# Designing a nanobody against a 2'-5' RNA ligase family protein

Target, a 2'-5' RNA ligase family protein: MYAIIATFDRVFTNKITELQNELTNVIGTNQLAGVEPHITLADYNELDVHLYTEKLGEFVAIQENMDAVTFPSVGIFPTNGTVFLAPTVTSELLKLHHSYHDYFKTFHDNPNSYYVPGKWVPHCTIANRLHTKQFLSVLEYIYEKFDFVTASIEKLKLIKVNYENGSAISSSILAEYNLKRMETSR

Starting nanobody, numbered sequentially like the target: QVQLVESGGGSVQAGGSLRLSCAASGVTSSIFVMGWFRQAPGKQREFVAAIFPSDGSTYYADSVKGRFTITRDNAKNTMYLQMDSLKPEDTAVYYCNAGVRRSSITYYFYWGQGTQVTVSS

The two are predicted to dock like this:
């Protein structure tokens, strides 16, 4: 299984990584601890990686800069025990997602995907596989300890996710495009 | 370590033409794309045009198709943007951009410092 993810600046990444690690103390085991904070744009069952990577280079080359992404709230997906940071859904974020799917339309092979236009709930997962008491403990921790965060999207990454018994067990980066831009302080 | 230097900006009357240049220096053999972005005051930076050295293919924003032409001189590692039929809406700072392959899986984008284009009516 393959996914295309957006990843963030070092300051945000370090802050969320620390949060993921702190949540281990709250719930005993956090399977997101050590997982790079990200927003998923799309997933694929199968992929011609060489063709996709070439097209990804073309796509990234024409993308415009985004404003900072803010995470003013948290959300949950109860069915898989997920708590996530919810970004403000700006027109720029939606434009990135829609333009991605238009450009990569021919690669679409997952009709049940939650990452397609019209179904996409953009999110940065911080804990998953929680039962009810763990949910309550995580939400209490966030309410008391966590402040709003702002991030810059710095990279797009193609990852391969390996599953065993329906659980993600490992991932590898197949391509990484750095969107680093000149500072506006010319 | 890629450096990009834009030139050719200036002021012109509506309907006029300008030619922008972008000279690339440093480690240029890994460049897989060159292009132009622009930013008008109070607006977000927007894509203008790109050229891919491997096959010479080009891409243009809808707002400039038919008026702007991007070309590349491979021998000089220089890219050009011919801008014809200029409109006041084309007024912006124009940035050269290059995409560079840094490893088997990592790609970076480098930006020039920008050149001002002003189109008066």

All structures and outcomes here are computed, not measured, and real binding may differ.

## Mutant 1

Problem: The baseline, meaning the best design so far, is the starting nanobody. What does Phe109Leu in its CDR3 loop do?

Solution: The edit is predicted to be deleterious. In the baseline, Phe109 rests against the target's Val60 and Ala61. With leucine, no reliable binding position emerges. Leucine is still hydrophobic, but may fill this space less well than a broad, flat ring.

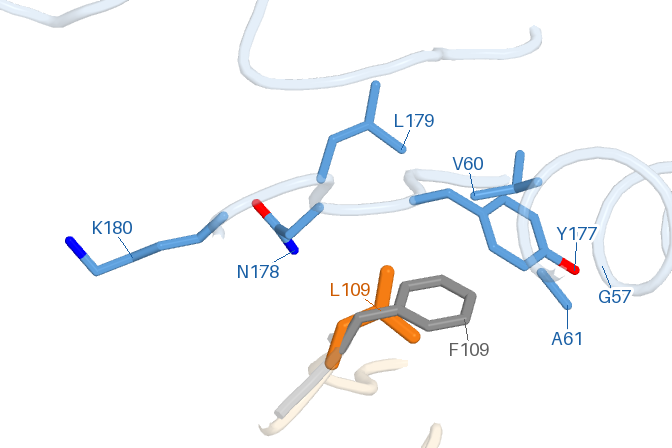
Phe109Leu overlaid on the baseline pose near Val60 and Ala61, with the old side chain gray, the new one orange and target residues blue. Only one of the repeated predictions is pictured each time, with dashes for its possible hydrogen bonds; only those that persist from model to model count as bonds in the text.

## Mutant 2

Problem: How does Phe32Leu/Tyr107Arg/Tyr108Asp/Phe109His, spanning CDR1 and CDR3, compare with the baseline?

Solution: This mutant is predicted to bind more weakly, and its placement is uncertain. The original side chains all touch the target: Phe32 at Gly57, Tyr107 at Thr53 and Tyr177, Tyr108 at Asn178, and Phe109 at Val60 and Ala61. Losing so much aromatic surface could be costly, but no single edit can be blamed.

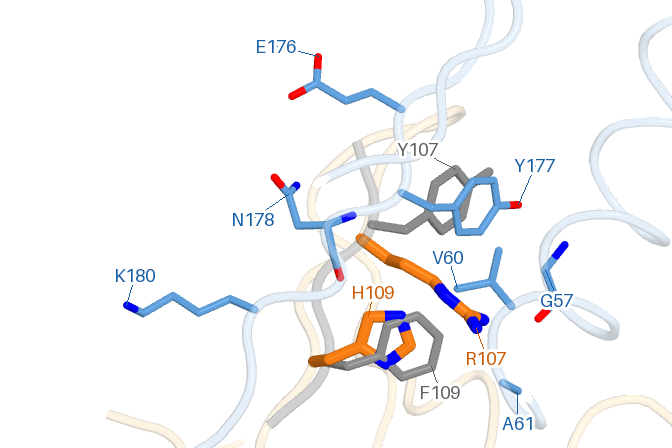
Tyr107Arg and Phe109His overlaid on the baseline pose near the target's Val60, Ala61 and Tyr177.

## Mutant 3

Problem: What happens with Tyr108His in CDR3?

Solution: Weaker binding is predicted. Tyr108 lies against Asn178, on a target strand, whereas the histidine mutant has no dependable pose. The smaller ring may cover that asparagine less well without offering anything in return.

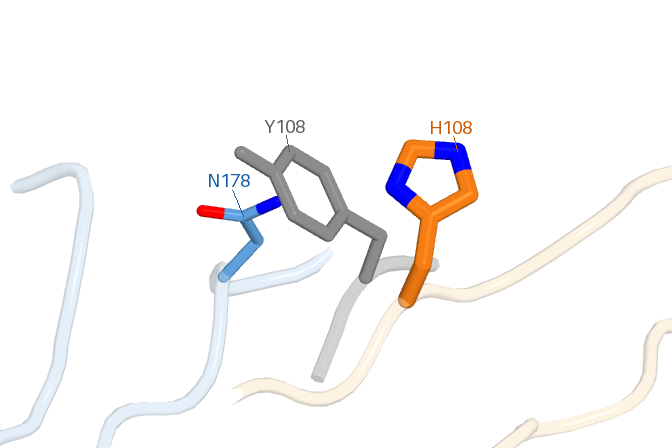
Tyr108His beside the target's Asn178.

## Mutant 4

Problem: How does the nanobody respond to Phe109Met in CDR3?

Solution: Methionine is predicted to be deleterious. It replaces the ring that meets the target's Val60 and Ala61 with a flexible chain, and the complex cannot be modelled with confidence. Together with the leucine result, this suggests that hydrophobicity alone is not enough here.

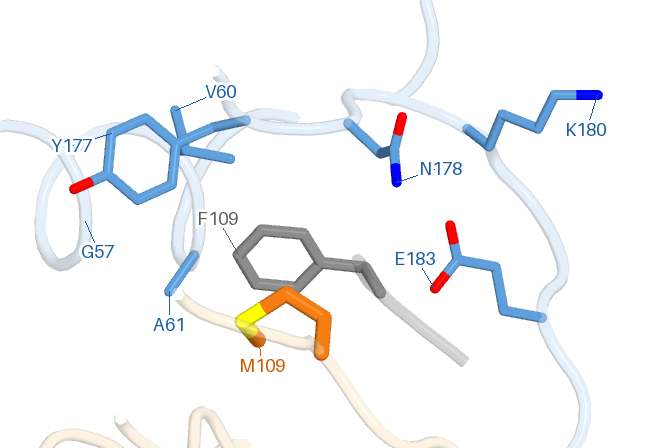
Phe109Met with target residues including Val60, Ala61 and Lys180.

## Mutant 5

Problem: What is the effect of Tyr108Ser in CDR3?

Solution: The mutant is predicted to bind more weakly, with no trustworthy pose. Serine keeps a hydroxyl group but gives up the ring that leans on the target's Asn178, and may be too small to replace that contact.

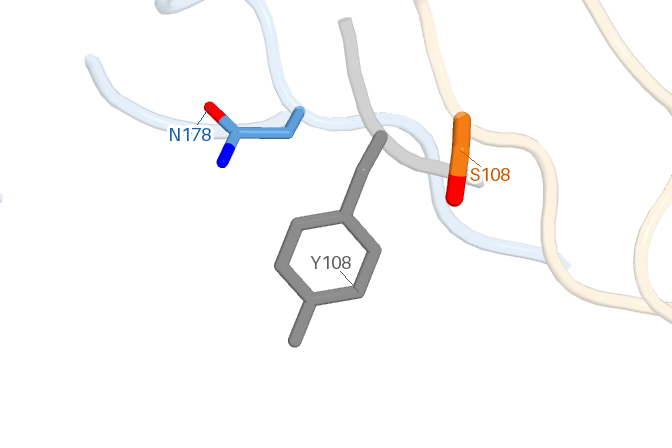
Tyr108Ser next to the target's Asn178.

## Mutant 6

Problem: How does Tyr107Asp, also in CDR3, fare?

Solution: It is predicted to be deleterious, and leaves the binding position unresolved. In the baseline, the Tyr107 ring sits against the target's Thr53 and Tyr177, while its backbone hydrogen-bonds to that of the target's Glu176 and Asn178, as in a β-sheet. Aspartate could keep the backbone pairing, so the likelier costs are the missing ring and a negative charge near the target's Glu176.

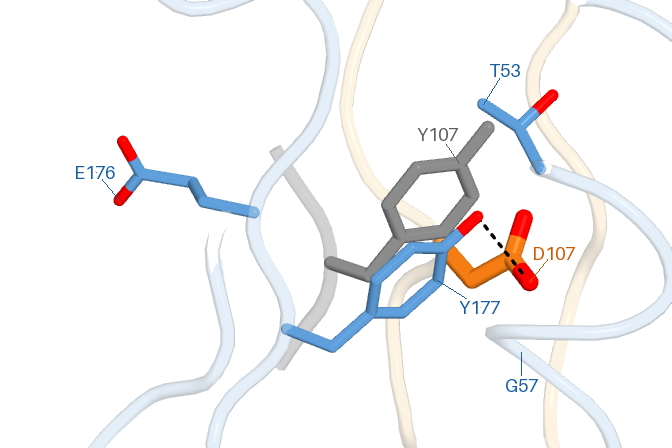
Tyr107Asp among the target's Thr53, Glu176 and Tyr177.

## Mutant 7

Problem: What follows from Thr106Tyr in CDR3?

Solution: The prediction is weaker binding, without a credible pose. Thr106 only grazes the target's Glu176, so lost contact explains little. Its neighbours Ile105 and Tyr107 both pair with the target strand, however, and a bulky tyrosine between them might disturb that stretch.

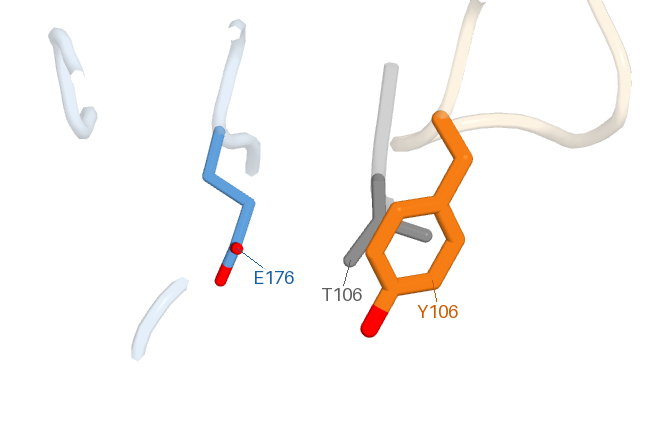
Thr106Tyr beside the target's Glu176.

## Mutant 8

Problem: What does Phe32Glu in CDR1 do?

Solution: This edit is predicted to be deleterious, and the mutant cannot be placed reliably. Phe32 covers Gly57 on a target helix. Glycine has no side chain, so it leaves a flat patch that plausibly suits a ring better than a carboxylate, particularly with the target's Glu58 next door.

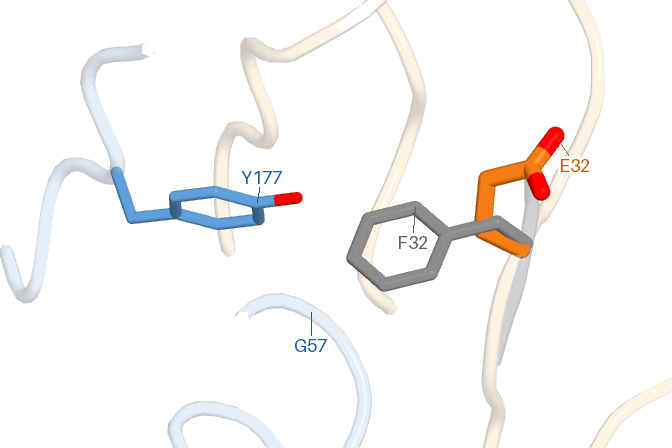
Phe32Glu overlaid on the baseline pose near the target's Gly57 and Tyr177.

## Mutant 9

Problem: How does Phe32Leu/Phe52Arg/Thr106Arg/Phe109Tyr, which touches all three CDRs, perform?

Solution: The combination is predicted to bind more weakly, and no convincing pose is found. It alters the rings that meet the target's Gly57 (Phe32), Glu58 (Phe52), and Val60 and Ala61 (Phe109), as well as the threonine near its Glu176. The arginines could in principle pair with those glutamates, but any such benefit fails to show, and the edits cannot be judged separately.

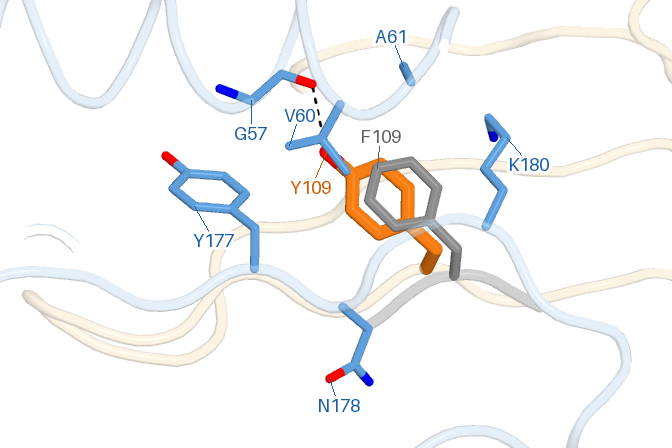
Phe109Tyr with target residues including Val60, Ala61 and Asn178.

## Mutant 10

Problem: What results from Pro53Phe/Arg102Val/Tyr108Asp/Phe109His, in CDR2 and CDR3?

Solution: This mutant is predicted to bind much more tightly and becomes the baseline, with all four edits carried forward. Asp108 keeps tyrosine's contact with the target's Asn178 and adds a hydrogen bond, a natural match between a carboxylate and an amide. Position 109, now histidine, trades the target's Val60 and Ala61 for its Lys180. Elsewhere, the binder's Tyr59 gains contact with the target's Ile62, and Thr106 now hydrogen-bonds to the target's Glu176.

Binder positions 53 and 102 make no consistent target contact before or after, though they could influence loop shape. No edit can take the credit alone. Asp108 and His109 also appear in mutant 2, so their value evidently depends on the surrounding sequence.

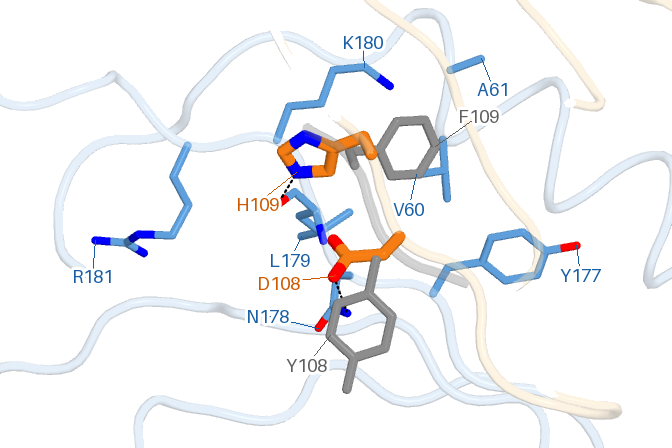
Phe109His and Tyr108Asp near the target's Val60, Ala61, Asn178 and Lys180.

## Mutant 11

Problem: On the new baseline, what does Phe52Ile/Ser54Asp/Tyr59Phe/Tyr107Ala, in CDR2 and CDR3, do?

Solution: It is predicted to be strongly deleterious, with no reliable pose. In the baseline, Phe52 meets the target's Glu58, Tyr59 meets its Ile62, and Ser54 has no consistent partner. Alanine at 107 removes the ring lying against the target's Thr53 and Tyr177. That loss is a reasonable suspect, given mutant 6, but the other edits may contribute.

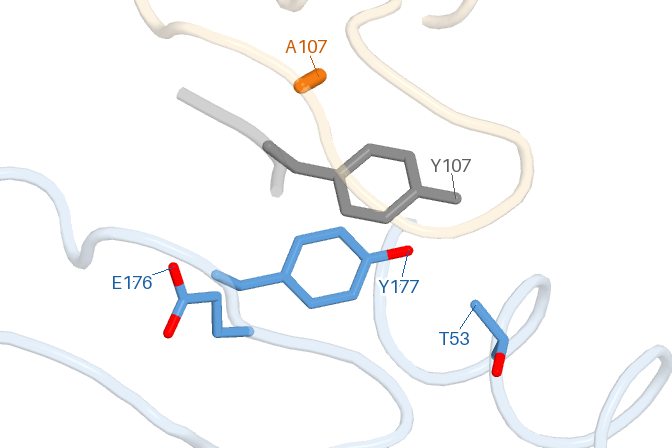
Tyr107Ala overlaid on the baseline pose near the target's Thr53, Glu176 and Tyr177.

## Mutant 12

Problem: What is the effect of Thr106Ser in CDR3?

Solution: Serine is predicted to weaken binding. Both residues touch and hydrogen-bond to the target's Glu176, so the contacts do not explain the difference. Threonine's branched side chain favors an extended backbone, which might help strand pairing and would also fit the tyrosine result at this position.

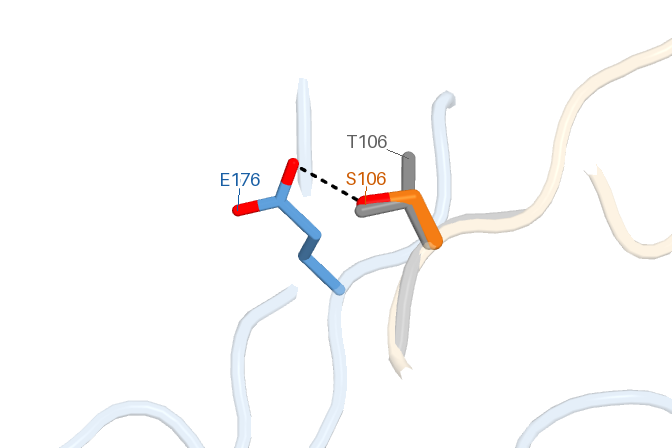
Thr106Ser alongside the target's Glu176.

## Mutant 13

Problem: How does Asp108Ser in CDR3 compare with the baseline?

Solution: The edit is predicted to be deleterious. Like aspartate, serine touches the target's Asn178 and hydrogen-bonds to it, so no lost contact accounts for the outcome. A charged carboxylate may simply be a stronger partner for the amide than a small hydroxyl group.

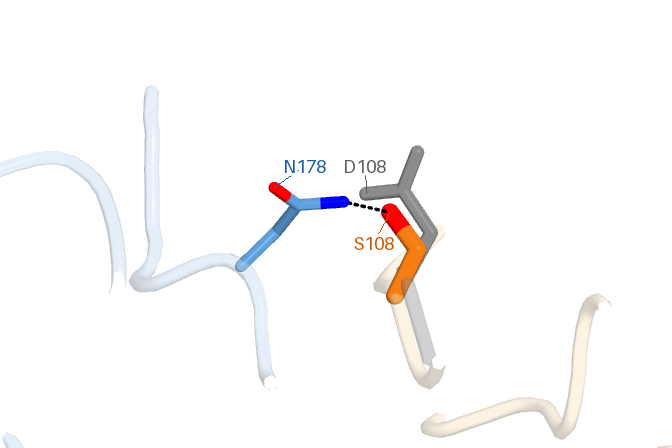
Asp108Ser beside the target's Asn178.

## Mutant 14

Problem: What happens with Phe32Tyr in CDR1?

Solution: Much tighter binding is predicted, and Tyr32 joins the baseline. The ring covers the target's Gly57 just as phenylalanine does, which fits the idea that this flat patch suits an aromatic group. The added hydroxyl is the only chemical difference, but no new hydrogen bond to the target appears, and the size of the gain remains unexplained.

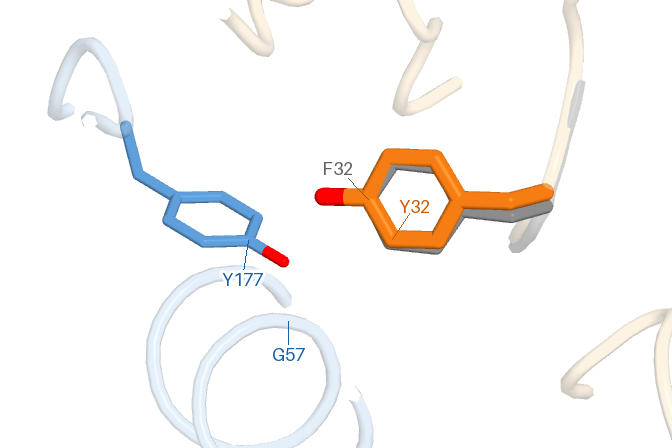
Phe32Tyr with the target's Gly57 and Tyr177.

## Mutant 15

Problem: What does Phe52Lys in CDR2 do to the updated baseline?

Solution: The mutant is predicted to bind far more weakly. Phe52 lies against the target's Glu58 and Ala61. Lysine forms a salt bridge with Glu58 but loses Ala61, and the nanobody shifts.

In the new pose, the binder's Tyr32 reaches the target's Tyr177, His109 reaches its Val60, and Tyr59 hydrogen-bonds to its Glu58. However, Tyr59 leaves the target's Ile62, and the binder's Phe37 and Asn97 both part from the target's Lys180. An exposed salt bridge competes with water, and apparently cannot repay the lost packing.

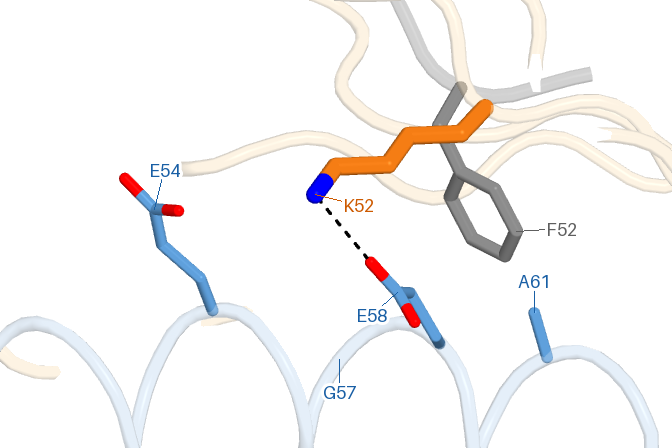
Phe52Lys near the target's Glu54, Gly57, Glu58 and Ala61.

## Mutant 16

Problem: How does Val33Ala in CDR1 fare?

Solution: The edit is predicted to be beneficial and is kept in the baseline. Valine sits against the target's Ala61, which alanine only brushes. Meanwhile, the binder's Tyr32 gains contact with the target's Tyr177, and Phe52 with its Ile62. The smaller side chain may let these rings settle closer. The gain comes even though the binder's Asp55 now approaches the like-charged Glu58 of the target.

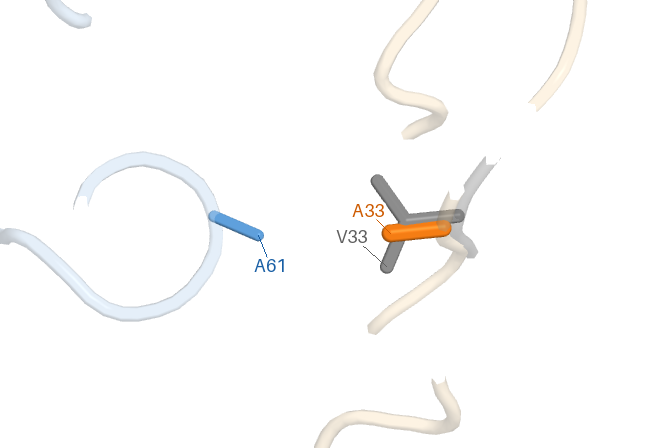
Val33Ala beside the target's Ala61.

## Mutant 17

Problem: What is the effect of Ile105Val in CDR3?

Solution: It is predicted to be neutral, so the baseline keeps isoleucine. Valine loses contact with the target's Ile173, but still meets its Leu174 and keeps the backbone hydrogen bond to its Glu176. Those retained interactions seem to matter more than isoleucine's extra reach.

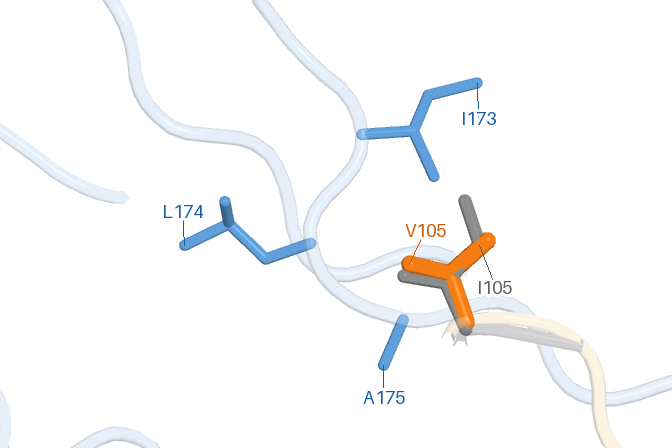
Ile105Val next to the target's Ile173, Leu174 and Ala175.

## The final design

The best design is mutant 16, which carries Phe32Tyr/Val33Ala/Pro53Phe/Arg102Val/Tyr108Asp/Phe109His. It is predicted to bind much more tightly than the starting nanobody, and its interface is modelled with confidence.

Final sequence: QVQLVESGGGSVQAGGSLRLSCAASGVTSSIYAMGWFRQAPGKQREFVAAIFFSDGSTYYADSVKGRFTITRDNAKNTMYLQMDSLKPEDTAVYYCNAGVRVSSITYDHYWGQGTQVTVSS

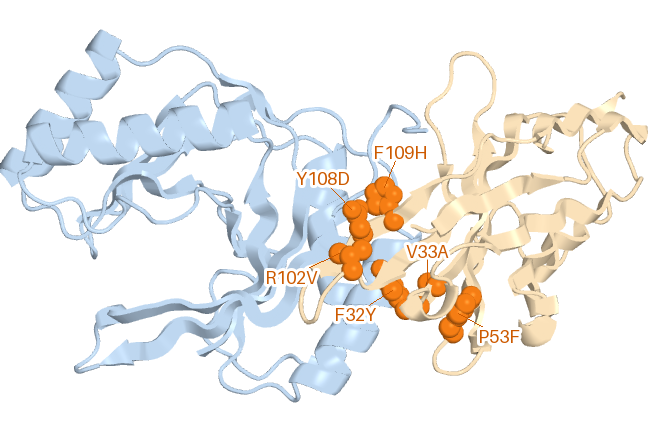
The whole final complex, with the target pale blue, the binder pale orange and the side chains that differ from the start as orange spheres.

## What this target wants from a binder

Along the target strand from Ile173 to Asn178, the predictions favor a CDR3 that pairs backbone to backbone through binder positions 105 and 107. They favor a branched hydrophobic residue at 105, threonine at 106 for the target's Glu176, tyrosine at 107 against its Thr53 and Tyr177, and aspartate at 108 for its Asn178. His109, beside the target's Lys180, fits this arrangement, although its own contribution is never isolated.

Over the target helix, they favor aromatic rings with room to settle: Tyr32 on the target's Gly57, Phe52 on its Glu58 and Ile62, and a small alanine at binder position 33. The binder's Tyr59 and framework Phe47 also cover that isoleucine, while Phe37, Asn97 and Trp111 gather around the target's Lys180 and Gln44 hydrogen-bonds to its Asp67. None of these supporting residues is tested alone.

The predictions argue against glutamate at binder position 32, lysine at 52, aspartate at 107, serine at 106 or 108, and, in the starting sequence, tyrosine at 106, histidine at 108 or an aliphatic chain at 109. Above all, they favor keeping the rings at 32, 52 and 107, even where a charged replacement offers a salt bridge.